The target is SdhE, an FAD assembly factor from Pseudomonadota: MNDDVEIRKLKWRCRRGMRELDQLLERWLDTSWRQSGTADRATFLRLLDSEDDRLWKWFLGHEDAPDAELQSLIERIRTR

The starting binder is a nanobody: QVQLVESGGGLVQAGGSLRLSCAASGFTVSSQTTYWYRQAPGKEREWVAAIRRGDGSTRYADSVKGRFTISRDNAKNTVYLQMNSLKPEDTAVYYCNVFIELGPRDYGMYWGQGTQVTVSA

Here is the predicted structure of the unmutated complex.
């Protein structure tokens, strides 16, 4: 089960000690990762590589993410 | 108490216009980036537009660019979505949304109840 192993590893990376952010990231991983194509998966990995204070600014909308792909994914994660 | 209340939805013919309102309480609209989303029957909720805190810069989904305009009135503490040249594909429940810092590491995601927009052919 390659996806199951990868999802467990990704859940560790979602846990940043920021309750609401952690929940948003984990919810998207649980509901959307398996149905996602390679582009969305790669974008999610770039999102998880980002610093916590940047993630919060992007999710609050206080600043735009550095590219359209990240920004689009953030907007979709906010619905989950 | 943060609250968002959408209004202004209704039935309109294709090519028509509507203006939606998102009345906010519990925070100042200029201090938060406010989003419009919509959800058509049987589809996932999708992003439509945003207006940034402070400078009020705007962003739009490609499907609505040139037809929709997001704005805010700070005196009324209200965000608007002006929808022109409406299409049947714009039929959806429209929601406004904010993600607010309530304190150190304490954040809240807030949605309104939504307002129905129905565009007939």
């Amino acid at each position: 089960m390659n996806d199951d192993v990868e999802i467990r590893k990704l859940k560790w990376r979602c846990r940043r000690g920021m309750r609401e952010l952690d929940q948003l990231l984990e919810r998207w991983l649980d509901t959307s990762w398996r149905q996602s194509g390679t582009a969305d998966r790669a974008t999610f990995l770039r999102l998880l590589d980002s610093e916590d204070d940047r993630l919060w600014k992007w999710f609050l909308g206080h600043e735009d993410a550095p590219d359209a792909e990240l920004q689009s994914l953030i907007e979709r994660i906010r619905t989950r | 108490q943060v609250q968002l209340v959408e209004s202004g939805g209704g039935l309109v013919q294709a090519g028509g216009s509507l203006r939606l309102s998102c009345a906010a309480s519990g925070f100042t609209v200029s201090s938060q980036t406010t989003y419009w989303y919509r959800q058509a029957p049987g589809k996932e909720r999708e992003w439509v537009a945003a207006i940034r805190r402070g400078d009020g810069s705007t962003r739009y989904a490609d499907s609505v660019k040139g037809r929709f305009t997001i704005s805010r009135d700070n005196a009324k503490n209200t965000v608007y979505l002006q929808m022109n040249s409406l299409k049947p594909e714009d039929t959806a429940v429209y929601y406004c949304n904010v993600f607010i810092e309530l304190g150190p590491r304490d954040y809240g995601m807030y949605w309104g109840q939504g307002t129905q927009v129905t565009v007939s052919a």

The site takes in a hydrophobic patch of the target (Leu24, Trp56, Phe59 and Leu60), flanked by the stretch from Arg16 to Glu20, the loop from Gly61 to Asp64, and the C-terminal end around Glu75 and Arg78. The binder's CDR3 covers the patch, CDR1 and CDR2 meet the Gly61 loop, and the framework lies along the C-terminal end. Numbering runs sequentially along each chain and follows no antibody scheme. Every structure and outcome here is computed, with no assay behind it. Each step edits the running best and is compared with it.

The first step combines Arg59Pro in CDR2 with Arg105Lys in CDR3. Predicted binding moves sharply downward. Binder Arg59 had salt bridges to the target's Asp64 and Glu75, and binder Arg105 had a hydrogen bond to the backbone of target Arg16. The variant cannot be placed reliably, so its contacts are unknown. Proline removes a charge and constrains the backbone, which may be the greater disruption, but the edits are not separated.

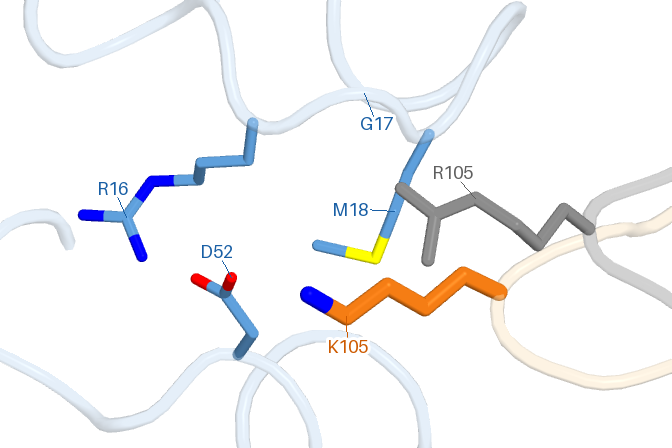
Arg105Lys near target Arg16, Gly17 and Met18, with the old side chain gray, the new one orange and target residues blue. Dashes in these pictures mark polar contacts in a single prediction; a bond that most other predictions lack is treated as absent in the text.

Next come Tyr35Ala in CDR1 and Arg52Gly in CDR2. The expected effect on affinity is strongly detrimental. Tyr35 rested against target Arg78, while Arg52 bonded to the backbone of target Gly61 and His62 and paired with Asp64. No dependable pose emerges, plausibly because two supports go at once.

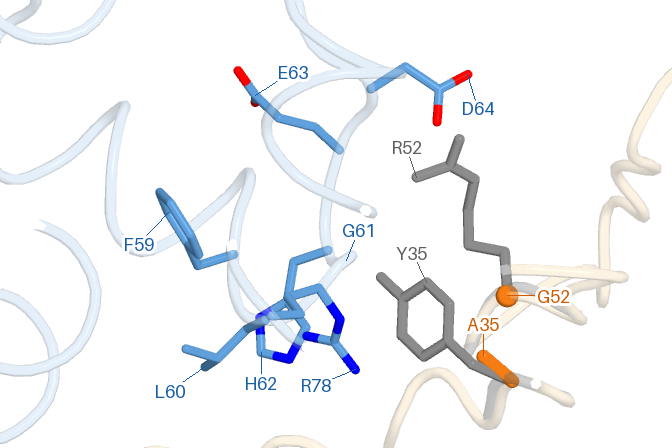
Tyr35Ala and Arg52Gly laid onto the earlier design's pose, with target Gly61, His62, Asp64 and Arg78.

Phe99Leu and Tyr107Met both change CDR3. Modelled binding improves, and the pair enters the running best. Leu99 keeps the target's Phe59 and Leu60, gives up Glu20 and Leu24, and reaches Arg78. Met107 keeps target Trp56 and Leu60 and adds Glu20, while binder Glu101 settles against Leu60. Aliphatic side chains may fit this patch more easily than rigid rings, though neither edit can be credited alone.

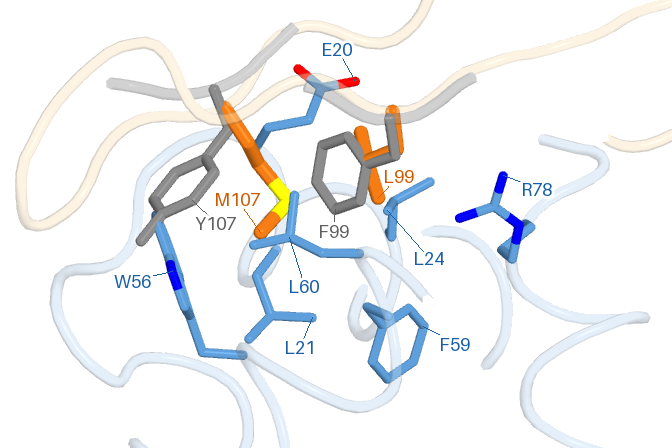
Phe99Leu and Tyr107Met among target Glu20, Leu24, Trp56, Phe59, Leu60 and Arg78.

When Arg59Asp and Asp106Asn are applied, the hold on the target should weaken greatly. In the running best, binder Arg59 pairs with target Glu75, and Asp106 in CDR3 pairs with target Arg19. The variant has no trustworthy pose. Both salt bridges lose a charged partner, and an acid at 59 would probably be repelled by Glu75.

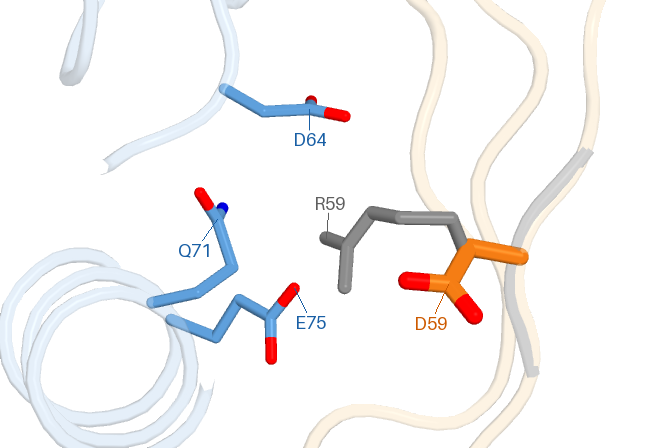
Arg59Asp laid onto the earlier design's pose, with target Asp64, Gln71 and Glu75.

For Arg52Asn with Arg53Leu, both in CDR2, the predicted direction is downward. Asn52 exchanges the hydrogen bond to the backbone of target His62 for one to Asp64. Leu53 leans on His62 as the arginine did. Losing two positive charges beside an acidic target loop could explain the decline.

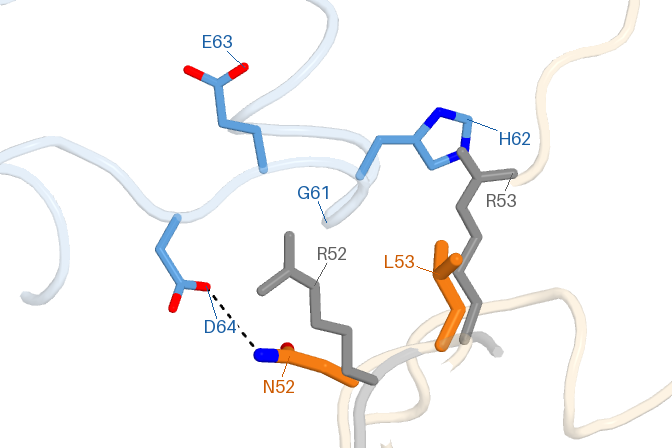
Arg52Asn and Arg53Leu beside the target loop from Gly61 to Asp64.

Arg53Ser together with Leu99Lys is computed to be highly detrimental to affinity. Arg53 lay against target His62, and Leu99 against target Phe59, Leu60 and Arg78. The new complex is too uncertain to read. Lysine would bring a charge into a hydrophobic patch and close to an arginine, making it a likely culprit.

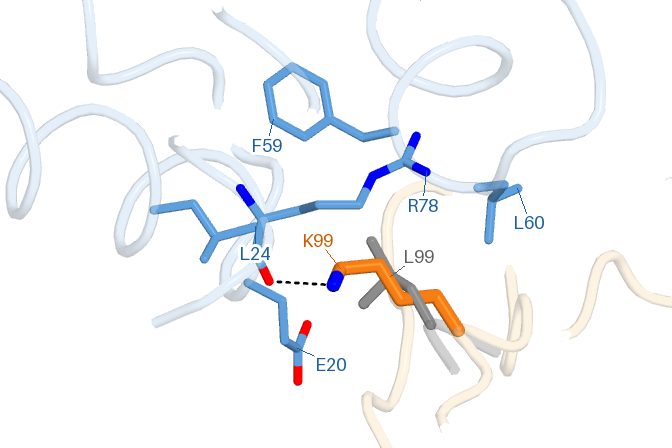
Leu99Lys with target Glu20, Leu24, Phe59, Leu60 and Arg78.

With Arg53Ser and the CDR3 edit Gly103Leu, predicted binding worsens. Ser53 only grazes target His62, and Leu103 makes as little of target Trp56 as the glycine did. A new hydrogen bond from binder Glu101 to Trp56 does not make up the difference. The milder decline with the same serine suggests that Lys99 did much of the previous step's damage.

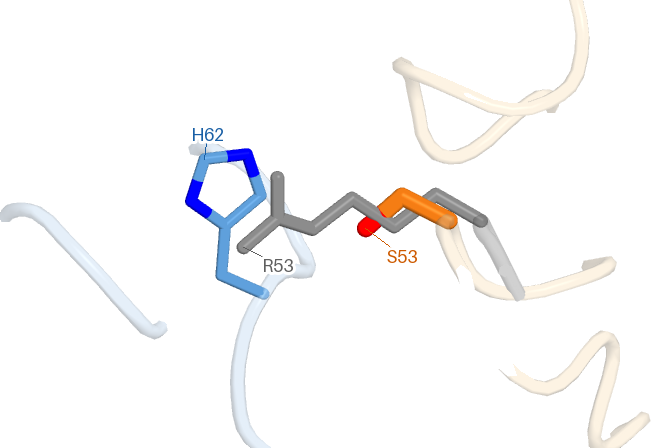
Arg53Ser beside target His62.

Under Tyr35Thr alone, the association is expected to weaken. Threonine hardly reaches target Arg78, and binder Tyr37 also loses its hydrogen bond to that residue. The large ring at 35 seems to cover the arginine and keep it positioned for other partners.

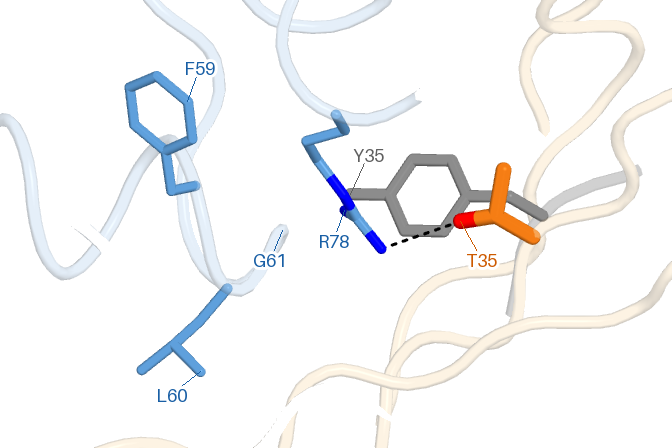
Tyr35Thr with target Phe59, Leu60, Gly61 and Arg78.

Val98Pro and Met107Lys, both in CDR3, send modelled binding steeply downward. Val98 had only a marginal contact with target Arg78, whereas Met107 lay against target Glu20, Trp56 and Leu60. The binder's placement becomes uncertain. Proline could distort the base of the loop, and lysine would put a charge against hydrophobic residues, so either might be responsible.

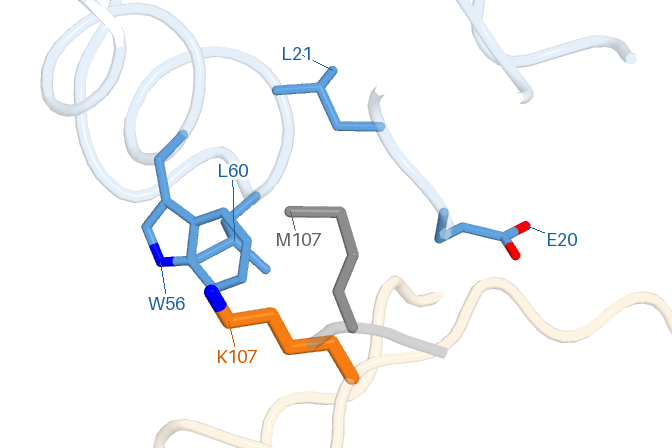
Met107Lys laid onto the earlier design's pose, with target Glu20, Leu21, Trp56 and Leu60.

For Ile100Ala in CDR3, essentially no effect on affinity is expected, and the running best stands. Both side chains just brush target Leu60, and binder Glu101 gains a hydrogen bond to target Trp56. The bulk at 100 appears to contribute little to the interface.

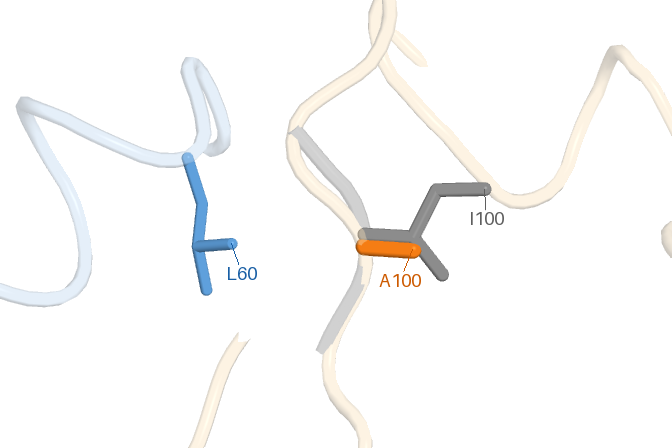
Ile100Ala beside target Leu60.

The next step pairs Arg59Ser with Glu101Leu. Computed binding is worsened. Ser59 has no lasting contact where arginine met the target's Gln71 and Glu75. Glu101 lay against target Trp56 and Leu60, but leucine only skims Met18 and Leu60, although binder Met107 picks up Met18. Both edited positions lose contact, so both may contribute.

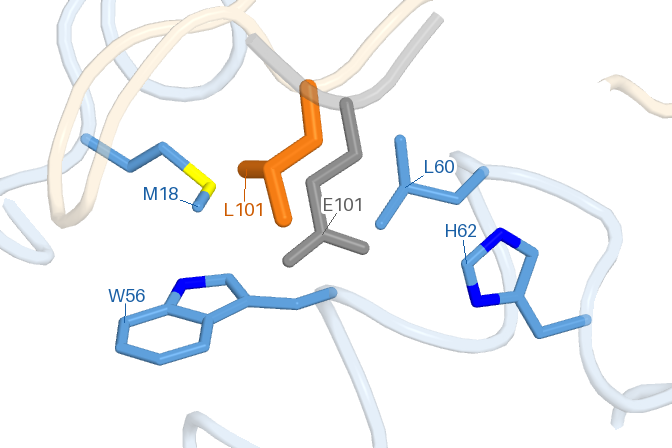
Glu101Leu with target Met18, Trp56, Leu60 and His62.

When Leu99Met is applied, the grip on the target should strengthen, and this edit is carried forward. Methionine keeps the target's Phe59 and Leu60 and drops Arg78, so the contacts do not explain the gain. Its flexible, unbranched chain may simply fit the patch better.

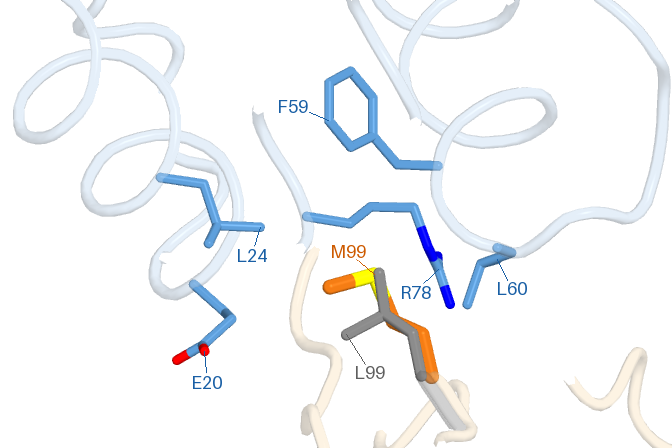
Leu99Met among target Leu24, Phe59, Leu60 and Arg78.

Arg53Leu with Met99Phe moves predicted binding downward. Leu53 stays against target His62. Phenylalanine adds target Leu24 and Arg78 to Phe59 and Leu60, but binder Met107 loses Glu20 and binder Met109 loses Arg78. Binder Asp106 also ends up near the like charge of target Glu20. The ring may gain its contacts at its neighbors' expense, though the edit at 53 could share the blame.

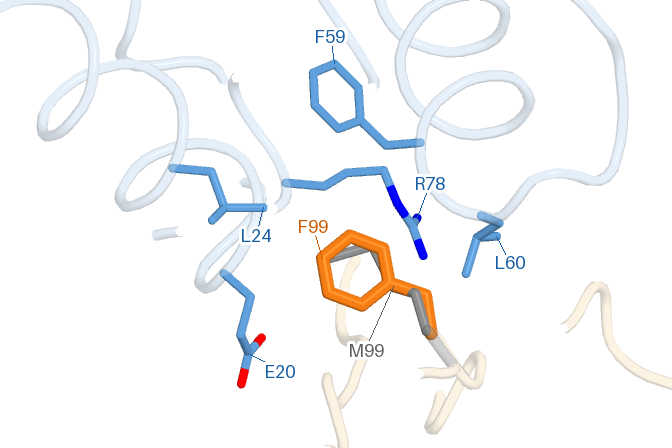
Met99Phe among target Glu20, Leu24, Phe59, Leu60 and Arg78.

Val98Leu has no appreciable effect on modelled affinity and is not kept. Like valine, leucine stays at the fringe of target Arg78. Binder Met99 gains contact with target Leu24 and Arg78, to no evident benefit.

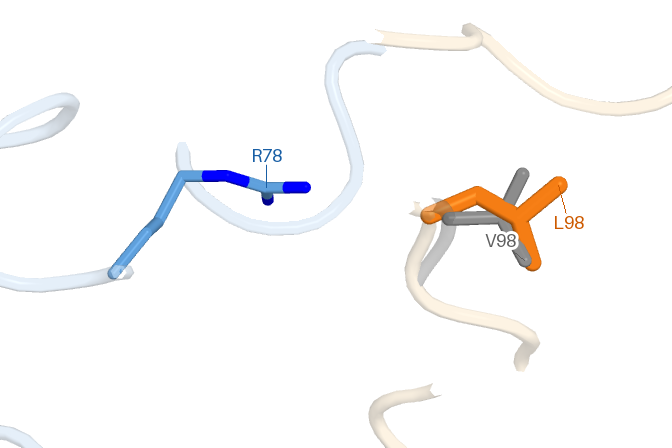
Val98Leu beside target Arg78.

With Thr33Val in CDR1, predicted binding is poorer. Valine still sits against target Gly61 but cannot make threonine's hydrogen bond to its backbone. The two side chains are nearly the same shape, so the hydroxyl is very likely what counts.

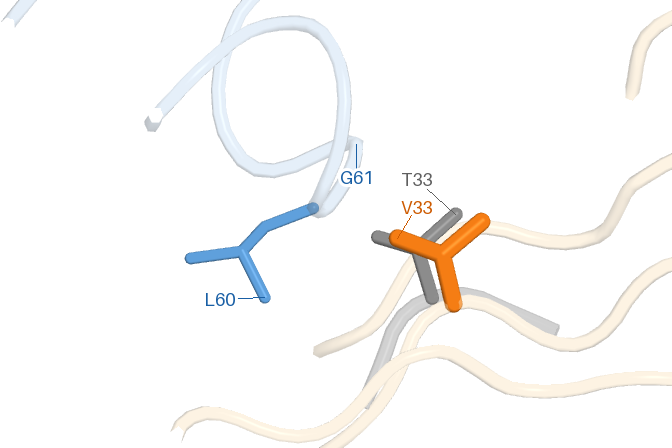
Thr33Val beside target Leu60 and Gly61.

Once Asn97Tyr and Asp106Ser are made in CDR3, binding is expected to strengthen, and both join the running best. Tyr97 lies against target Arg78 in place of asparagine's hydrogen bond, while binder Tyr35 gains a hydrogen bond to that arginine and Met99 now touches it, though Met109 no longer does. Ser106 gives up the salt bridge to target Arg19, stays in contact with it, and hydrogen bonds to target Glu20. Binder Met107 swaps its packing against Glu20 for a backbone hydrogen bond. Better enclosure of Arg78 and one less acid near Glu20 could each help.

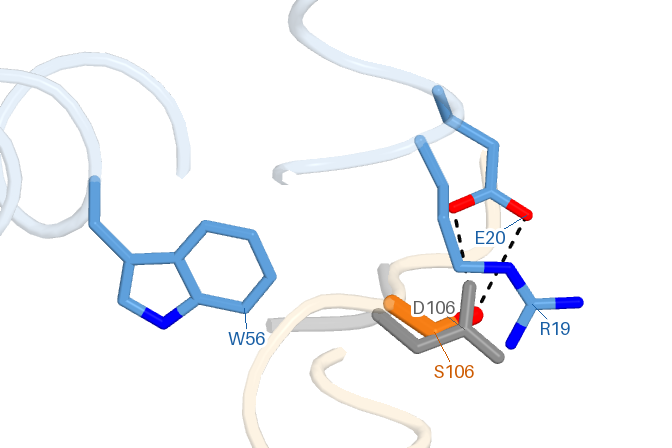
Asp106Ser with target Arg19, Glu20 and Trp56.

For Ile100Leu with Ser106Asp, the computed direction is downward. Position 100 remains peripheral to target Leu60, and binder Glu101 gains a hydrogen bond to target Trp56. Aspartate loses serine's contacts with target Arg19 and Glu20 and sits close to the latter's negative charge. Since position 100 tolerated alanine, the aspartate is the likelier cause.

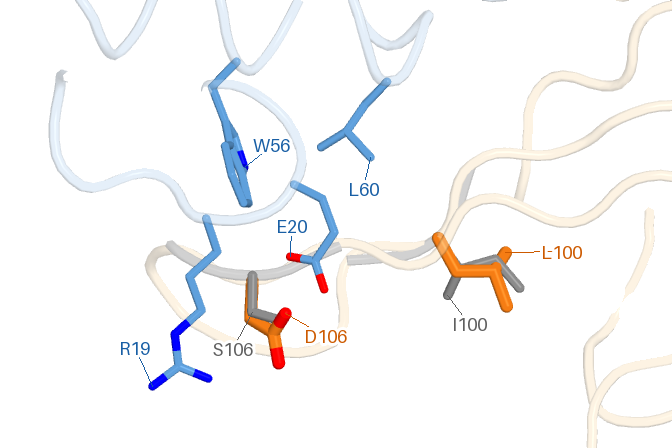
Ser106Asp and Ile100Leu with target Arg19, Glu20, Trp56 and Leu60.

Ser106Asp combined with Met107Ser has a severely detrimental predicted effect on affinity. This time aspartate forms the salt bridge to target Arg19, though the hydrogen bond to Glu20 still goes. Ser107 retains only target Trp56, losing Leu60 and the backbone bond to Glu20, and binder Met99 leaves target Arg78. The larger fall than in the previous step suggests that 107 needs hydrophobic bulk.

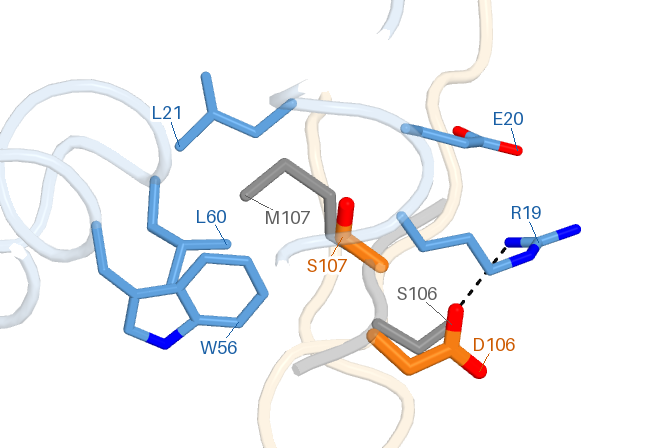
Met107Ser and Ser106Asp with target Arg19, Glu20, Trp56 and Leu60.

With Thr33Tyr and Tyr97Val, modelled binding is much worse. Tyr33 still touches target Gly61 but trades the backbone hydrogen bond for one to Asp64. Val97 no longer holds target Arg78, although binder Met109 regains it. Binder Arg52 loses its bond to target His62, Met99 loses Phe59, and Met109 loses Glu20. Such scattered losses suggest that the interface shifts as a whole.

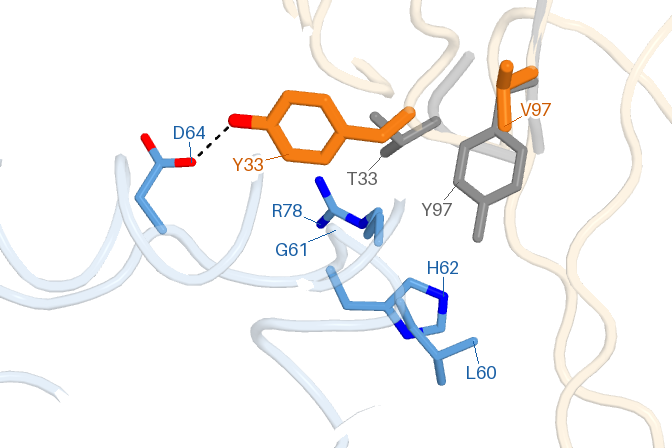
Thr33Tyr and Tyr97Val with target Gly61, His62, Asp64 and Arg78.

The best design overall carries Asn97Tyr, Phe99Met, Asp106Ser and Tyr107Met, all in CDR3. It is predicted to bind far better than the start, with moderate confidence in the modelled interface.

Its sequence is: QVQLVESGGGLVQAGGSLRLSCAASGFTVSSQTTYWYRQAPGKEREWVAAIRRGDGSTRYADSVKGRFTISRDNAKNTVYLQMNSLKPEDTAVYYCYVMIELGPRSMGMYWGQGTQVTVSA

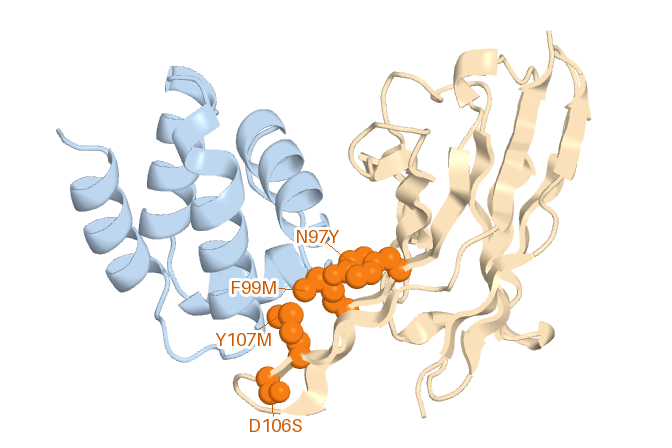
The whole final complex, with the target pale blue, the binder pale orange and side chains that differ from the start as orange spheres.

For this target, the predictions favor flexible hydrophobic side chains over the central patch, with binder Met99 on the target's Phe59 and Leu60 and binder Met107 on Trp56 and Leu60. Around target Arg78 they favor tyrosines at binder positions 35 and 97. Beside target Glu20, a small neutral hydrogen bond donor at 106 looks preferable to an acid, and the backbone of target Gly61 calls for threonine's hydroxyl at 33. The evidence is firmest for Thr33, Tyr35 and Met99, each examined by a single edit.

The predictions also favor keeping the binder's arginines at 52, 53 and 59, which face the target's His62, Asp64 and Gln71, although these were only changed alongside other edits. Framework residues Tyr37, Glu44, Arg45, Trp47 and Trp111 hold the target's C-terminal end and remain untested. Positions 98 and 100 tolerate Leu and Ala respectively, without predicted gain. The changes to avoid, judging partly from paired edits, are lysine at 99 or 107, small side chains at 35, 97 or 107, an acid at 59, and proline at 59 or 98.